The target is the response regulator of citrate/malate metabolism from Halobacteriales, possibly just one domain of it.

Target sequence: MIKRLDIFAEVTPDAVLDLFDEIRGPVLTAGDVADAFDCSAETARRKLRELEADGRVDSRESRSRIFWWRTDDG

Starting binder: NHVPMPLTKEELDYFGEVAGDDRIVDDILEAIYDLFRNAPPSISDATLAARIRALAARYPDDPKGFLAAVRALRNQ

Backbone model:
Amino acid sequence: MIKRLDIFAEVTPDAVLDLFDEIRGPVLTAGDVADAFDCSAETARRKLRELEADGRVDSRESRSRIFWWRTDDG
Amino acid sequence: NHVPMPLTKEELDYFGEVAGDDRIVDDILEAIYDLFRNAPPSISDATLAARIRALAARYPDDPKGFLAAVRALRNQ
Repeated sequence: MIKRLDIFAEVTPDAVLDLFDEIRGPVLTAGDVADAFDCSAETARRKLRELEADGRVDSRESRSRIFWWRTDDG
Repeated sequence: NHVPMPLTKEELDYFGEVAGDDRIVDDILEAIYDLFRNAPPSISDATLAARIRALAARYPDDPKGFLAAVRALRNQ
């Protein structure tokens, strides 16, 4: 269970970015986002793509899935 | 508390170039993802990230050796 107060809260790019602070390790998948927010994987991917377009995350497409990580990590 | 990704996108791309096969990059990402997800709570994320960074420095032109070393961390 993530620390957010409402597991049915609207999935926003900022909320997804904050999820990186709640998980073990630097890398997420769309499945991790979908599980945390109880949303579809398609919705999760869309928000991650918005973050990528804004330069907030990077991604690498794999044969099995896409891995995502924050770009602004020191 | 968030830890930084210990490999840059450029370093991952370089490993694919050296190996001549992007499949190695897929395997590296899977191994890193699985390492953090399955590591005992006694090993901090910062320690794991630092160990991955050190392995990248030790195997700068050997992505297969790097992958094997990261996988070995998971078995600790």

All structures and binding outcomes here are computed predictions, and none comes from a lab measurement.

## Mutant 1

Swapping the binder's methionine 5 to threonine and arginine 23 to asparagine leaves it far behind the starting design in the prediction. Met5, in the N-terminal loop, lies against the target's Pro26, Val27 and Trp69, while the shorter threonine reaches only Trp69. Binder Lys9 also loses its hold on target Asp58 and Ser59. Position 23, in helix 2, only grazes target Arg63 either way, so the lost hydrophobic cover is the likelier cause.

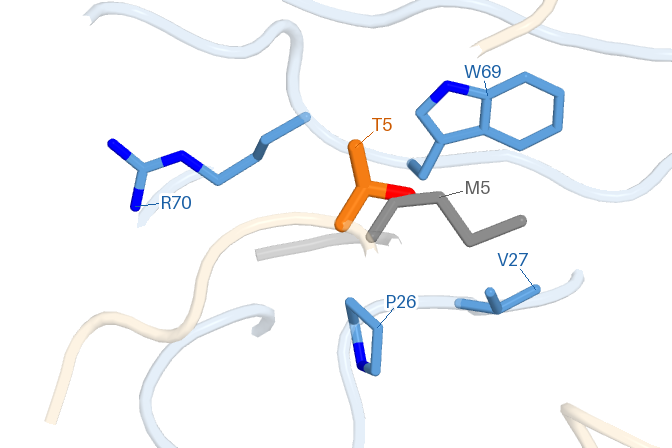
Methionine 5 to threonine near target Pro26, Val27, Trp69 and Arg70, with the old side chain gray, the new one orange and the target blue. Each close-up shows one of several predicted models, with close polar atoms joined by dashes; the text counts only contacts that most of the models share.

## Mutant 2

With valine 25 to tryptophan in helix 2, the binder is less likely to bind, by the model. Both side chains rest on target Arg60, but binder Asp22 loses its salt bridge to that arginine, and Lys9 its hydrogen bond to the target's Ser59 backbone. The big ring may crowd this area.

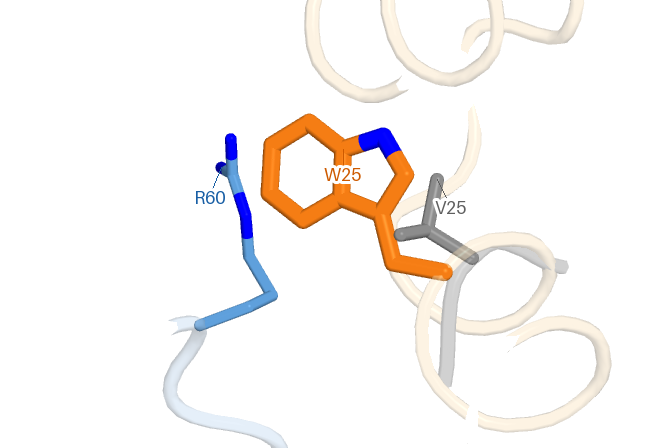
Valine 25 to tryptophan beside target Arg60.

## Mutant 3

Methionine 5 to tyrosine, together with aspartate 22 to tryptophan, comes out ahead in the prediction and becomes the current lead. Tyr5 sits on target Val27 and Trp69, a surface that should suit an aromatic ring, though it misses Pro26. Trp22, in helix 2, gives up the salt bridge to target Arg60 and hardly reaches it. Binder Arg23 and Asp26 pick up target Arg63, while Val3, Leu12 and Val25 each lose some packing. Tyrosine looks the more plausible contributor, but this pair cannot separate the two swaps.

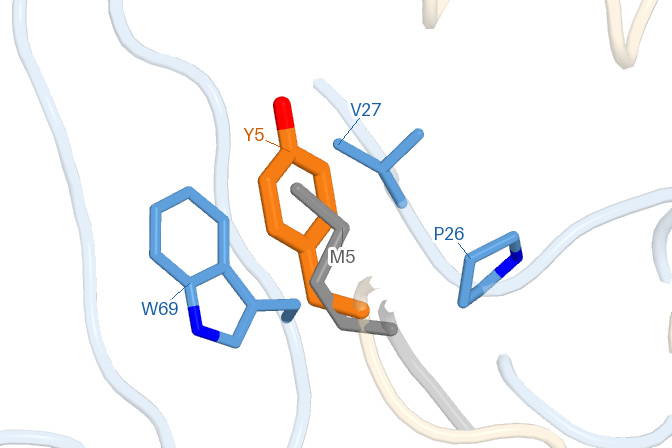
Methionine 5 to tyrosine with target Pro26, Val27 and Trp69.

## Mutant 4

Tyrosine 5 to phenylalanine plus arginine 71 to lysine falls far behind the current lead in the prediction. Phe5 keeps the tyrosine's contacts with target Val27 and Trp69, and position 71, in helix 4, has no lasting contact with the target in either form. The contacts don't account for the drop.

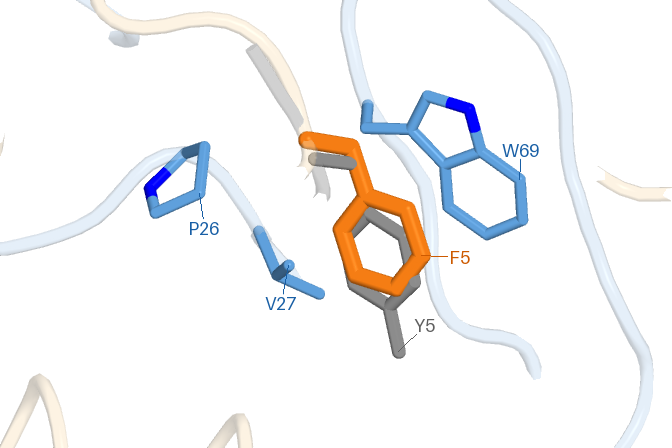
Tyrosine 5 to phenylalanine against target Pro26, Val27 and Trp69.

## Mutant 5

Changing proline 41 to alanine and isoleucine 43 to tyrosine leaves the prediction about level, so the current lead stays. Both are in the loop before helix 3. Position 41 just brushes target Arg24 before and after, and position 43 hydrogen-bonds to that arginine through its backbone, which probably makes the side chain unimportant.

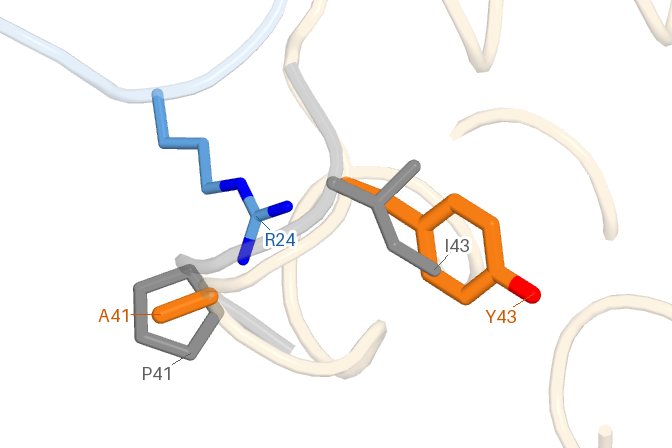
Proline 41 to alanine and isoleucine 43 to tyrosine near target Arg24.

## Mutant 6

Tyrosine 5 to phenylalanine, now alone, is much less likely to bind, by the model. This swap is therefore enough to produce a drop like that of mutant 4. The ring still meets target Val27 and Trp69, and the only chemical difference is the missing hydroxyl. That group apparently matters, although no hydrogen bond from it to the target shows up to say why.

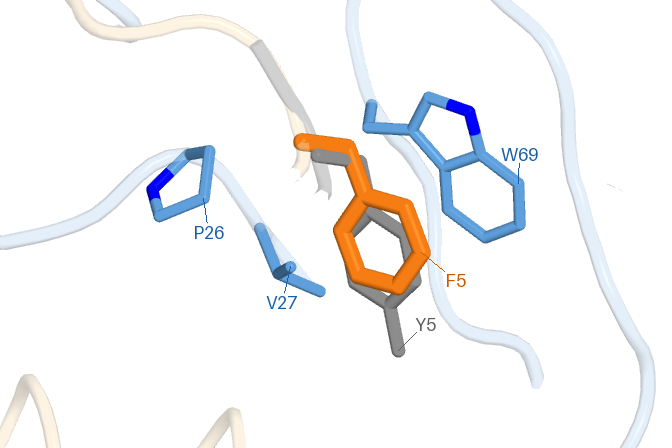
Tyrosine 5 to phenylalanine beside target Pro26, Val27 and Trp69.

## Mutant 7

Leucine 12 to tryptophan with glutamate 30 to phenylalanine ends up well behind in the prediction. Glu30, in helix 2, hydrogen-bonds to target Ser62 and Ser64, forms a salt bridge with Arg65 and leans on Phe67. Phenylalanine can make none of those polar bonds and only skims Arg65 and Phe67.

In helix 1, Trp12 presses on target Arg60, which leucine only grazed, while binder Lys9 lets go of target Asp58 and Ser59. Either swap could be costly, and a few new contacts elsewhere do not compensate.

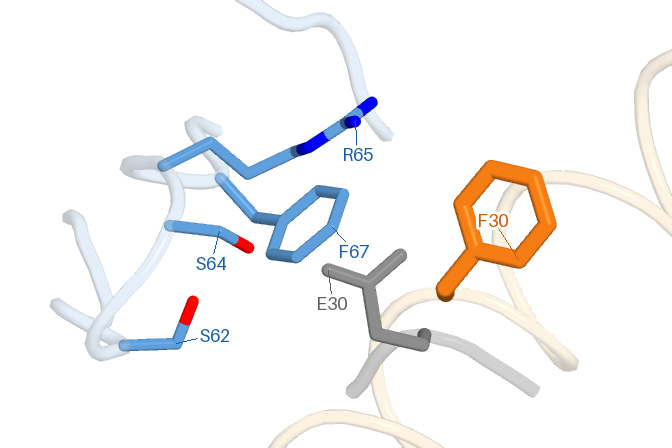
Glutamate 30 to phenylalanine among target Ser62, Ser64, Arg65 and Phe67.

## Mutant 8

The model sees little difference with histidine 2 to glutamine and leucine 48 to asparagine, and neither is kept. Near the N-terminus, Gln2 retains the histidine's contact with target Arg70 and adds Phe20. In helix 3, Asn48 loses the leucine's faint touch on target Arg24, and binder Asp45 stops packing on that arginine. Both positions seem peripheral.

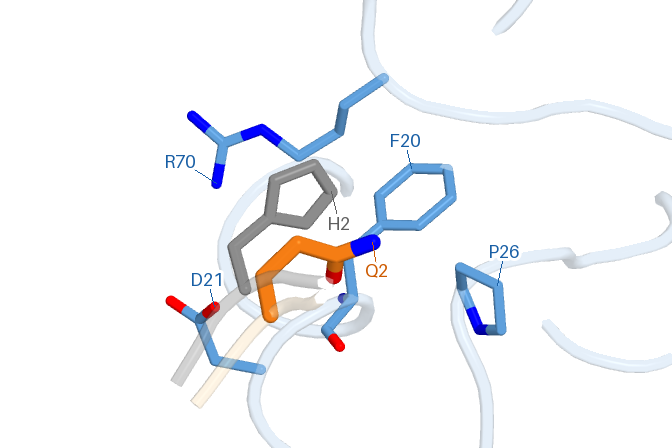
Histidine 2 to glutamine near target Phe20, Asp21, Pro26 and Arg70.

## Mutant 9

Lysine 9 to serine and leucine 29 to alanine together come out behind in the prediction. Lys9, in helix 1, stretches across target Asp58 and Trp69 and hydrogen-bonds to the Ser59 backbone. Serine replaces all that with a backbone hydrogen bond to target Arg60. In helix 2, Leu29 touches both Arg60 and Phe67 of the target, but alanine reaches only Phe67. Both swaps shorten a side chain, which probably leaves the target's strands less well covered.

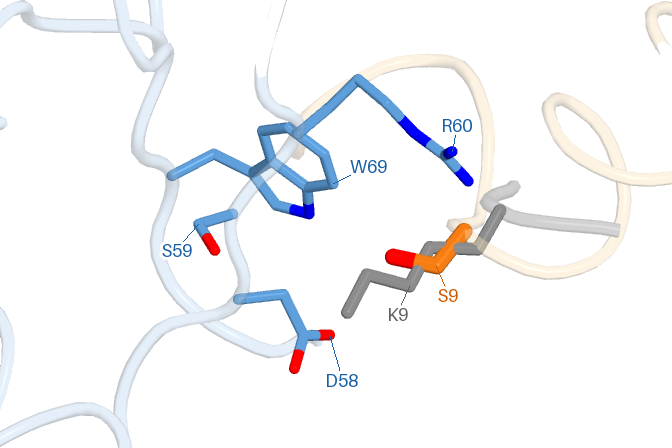
Lysine 9 to serine with target Asp58, Ser59, Arg60 and Trp69.

## Mutant 10

A binder carrying glycine 16 to alanine and arginine 23 to aspartate is less likely to bind, by the model. Asp23 turns a close approach of like charges into a salt bridge with target Arg63, which would normally help. Position 16, in helix 1, stays clear of the target. The contacts don't explain the result, though the added methyl might disturb the binder's own packing.

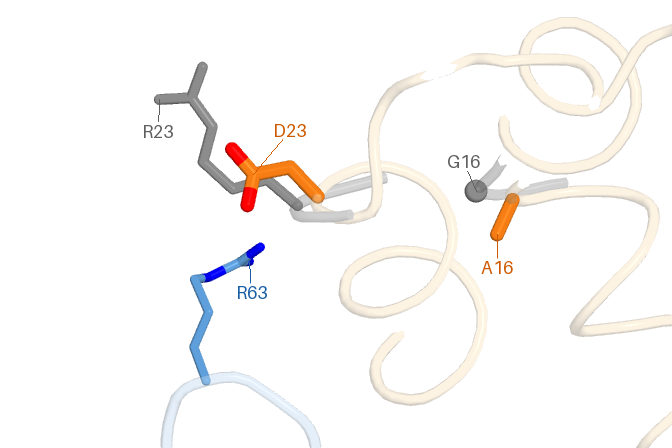
Glycine 16 to alanine and arginine 23 to aspartate, with target Arg63.

## Mutant 11

Aspartate 26 to glutamate plus glutamate 30 to arginine trails the current lead by a wide margin in the prediction. In helix 2, Glu26 preserves the aspartate's contacts with target Ser62 and Arg63, salt bridge included. Arg30 loses the glutamate's whole network and puts a positive charge beside target Arg65, which binder Tyr33 also stops touching. The charge reversal is the natural suspect.

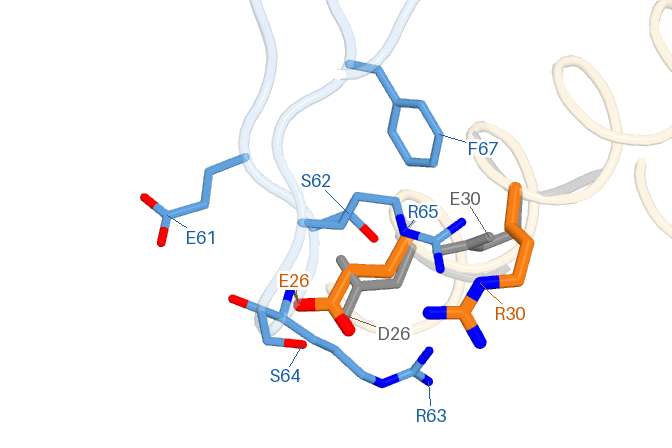
Aspartate 26 to glutamate and glutamate 30 to arginine along target Glu61, Ser62, Arg63, Ser64, Arg65 and Phe67.

## Mutant 12

Aspartate 45 to histidine moves ahead in the prediction and takes over as the current lead. Asp45, in helix 3, forms a salt bridge with target Arg24 and a hydrogen bond to the Gly25 backbone. Histidine gives up the bridge but keeps that hydrogen bond, adds others with Glu22, and nestles against Glu22, Arg24 and Gly25. A ring with hydrogen-bonding nitrogens seems to fit this loop's exposed backbone better than an acid does.

Elsewhere, binder Val3 and Tyr5 gain target Pro26 and His2 gains Phe20, while some contacts with target Arg63 and Gly25 go.

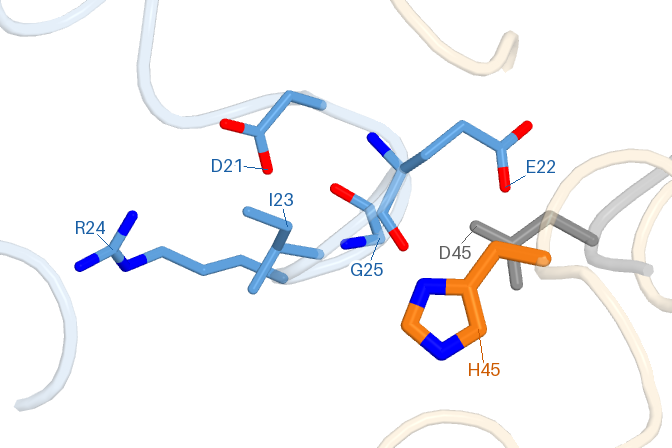
Aspartate 45 to histidine against target Asp21, Glu22, Ile23, Arg24 and Gly25.

## Mutant 13

On its own, arginine 23 to aspartate neither gains nor loses in the prediction, and it is not adopted. The like-charge pairing with target Arg63 goes, but this time the aspartate is barely within reach and forms no salt bridge. Binder Tyr5 also slips off target Pro26. This hints that alanine 16 was the problem in mutant 10, though the lead has changed since.

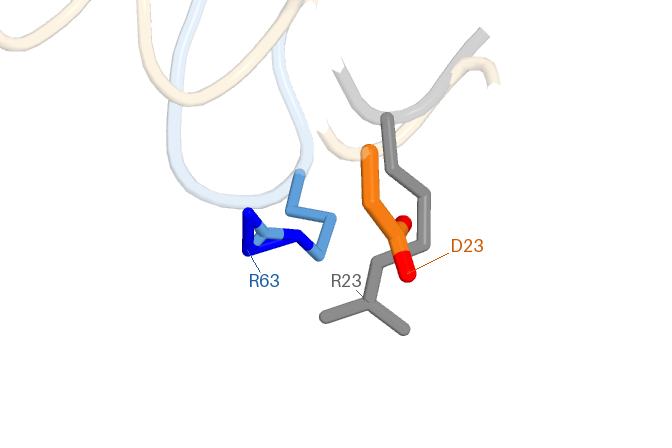
Arginine 23 to aspartate near target Arg63.

## Mutant 14

Valine 18 to glutamine with glutamate 30 to aspartate is about as likely to bind as the current lead, by the model, and the lead stands. Position 18, in helix 1, has no stable target contact. Asp30 loses target Phe67 but keeps the Ser62 hydrogen bond and Arg65 salt bridge, and adds a bridge to Arg63. Alongside mutants 7 and 11, this suggests that negative charge matters more here than length.

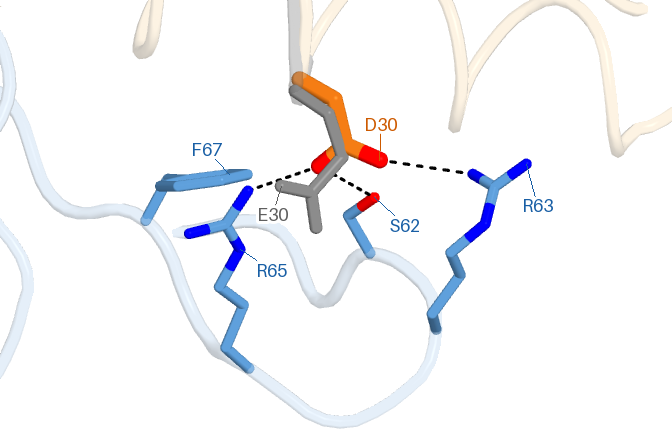
Glutamate 30 to aspartate with target Ser62, Arg63, Arg65 and Phe67.

## Mutant 15

Tyrosine 33 to serine puts the binder far behind in the prediction. From helix 2, Tyr33 contacts target Val27, Leu28, Thr29, Arg65 and Phe67 and hydrogen-bonds to Asp32. With serine, the model cannot place the binder with any confidence, so there are no new contacts to compare. Tyr33 looks like an anchor, and a hydroxyl without the ring cannot stand in for it.

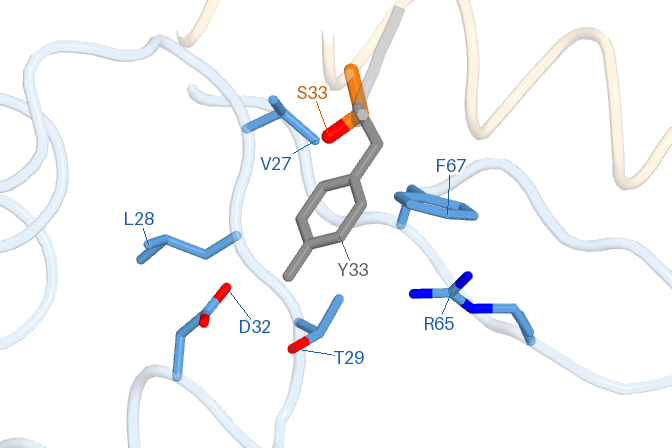
Tyrosine 33 to serine among target Val27, Leu28, Thr29, Asp32, Arg65 and Phe67.

## Mutant 16

Tryptophan 22 to aspartate, paired with serine 44 to arginine, is more likely to bind, by the model, and becomes the current lead. Trp22 has by now no consistent target contact, and restoring the original aspartate brings back the salt bridge to target Arg60. Arg44, just before helix 3, only brushes target Glu22, as serine did, though their opposite charges may attract. Binder Asp26 and Leu29 also gain contacts with target Ser62. The salt bridge is the most visible explanation, but neither swap is tested alone.

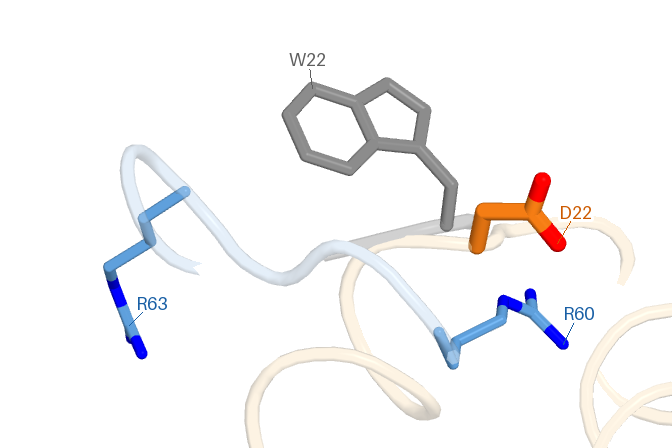
Tryptophan 22 to aspartate near target Arg60 and Arg63.

## Mutant 17

Valine 3 to proline and tyrosine 5 to phenylalanine land behind the current lead in the prediction. Val3 makes a backbone-to-backbone hydrogen bond with target Phe20. Proline, which has no amide hydrogen, loses that bond, though it touches target Asp21, Gly25 and Pro26. Phe5 drops target Pro26, and binder Leu29 and Glu30 lose Ser62. Phenylalanine already fared poorly alone, so proline's share is uncertain.

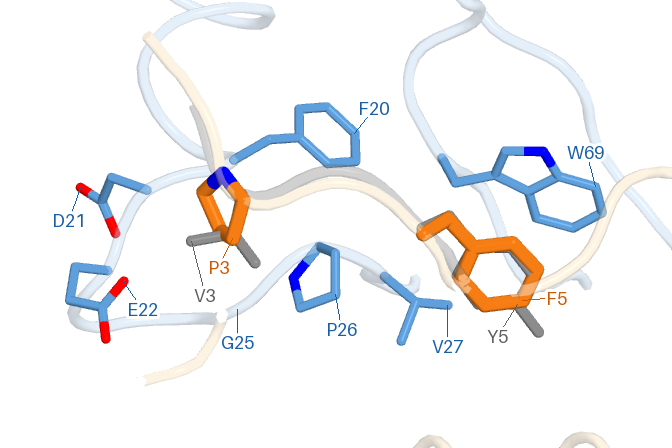
Valine 3 to proline and tyrosine 5 to phenylalanine with target Phe20, Asp21, Glu22, Gly25, Pro26, Val27 and Trp69.

## What the predictions favor

The best design is mutant 16, which has a confidently modelled interface and comes out far ahead of the start in the prediction. It carries methionine 5 to tyrosine, serine 44 to arginine and aspartate 45 to histidine, with position 22 back at aspartate.

Final binder: NHVPYPLTKEELDYFGEVAGDDRIVDDILEAIYDLFRNAPPSIRHATLAARIRALAARYPDDPKGFLAAVRALRNQ

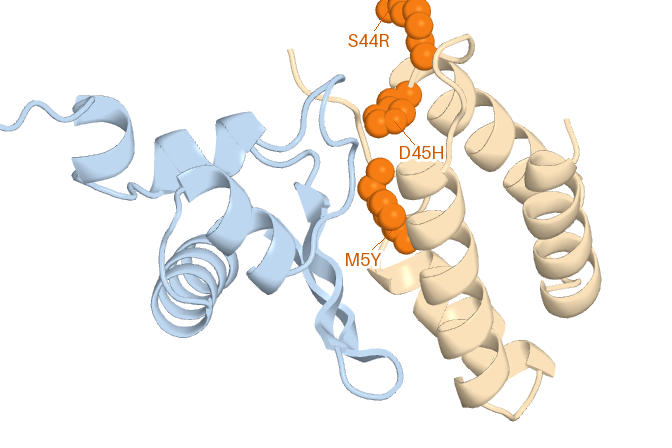
The final complex, with the target pale blue, the binder pale orange and the side chains that differ from the start as orange spheres.

The predictions favor two tyrosines on the binder: Tyr33 between target Val27, Phe67 and Asp32, and Tyr5 over Pro26, Val27 and Trp69. They prefer histidine to aspartate at position 45, against the target's Glu22 to Gly25 loop. Acids suit the target's arginine-rich side, with glutamate or aspartate at 30 facing Arg65 and Arg63, and probably Asp22 facing Arg60. On evidence from paired swaps, Lys9 and Leu29 are best left long, and position 3 free to donate its backbone hydrogen bond.

The model argues against shrinking position 33, removing the hydroxyl at 5 and putting tryptophan at 25. Less directly, it disfavors threonine at 5 and arginine or phenylalanine at 30. Positions 2, 18, 23, 41, 43 and 48 appear to tolerate change, with little predicted gain from the swaps tried.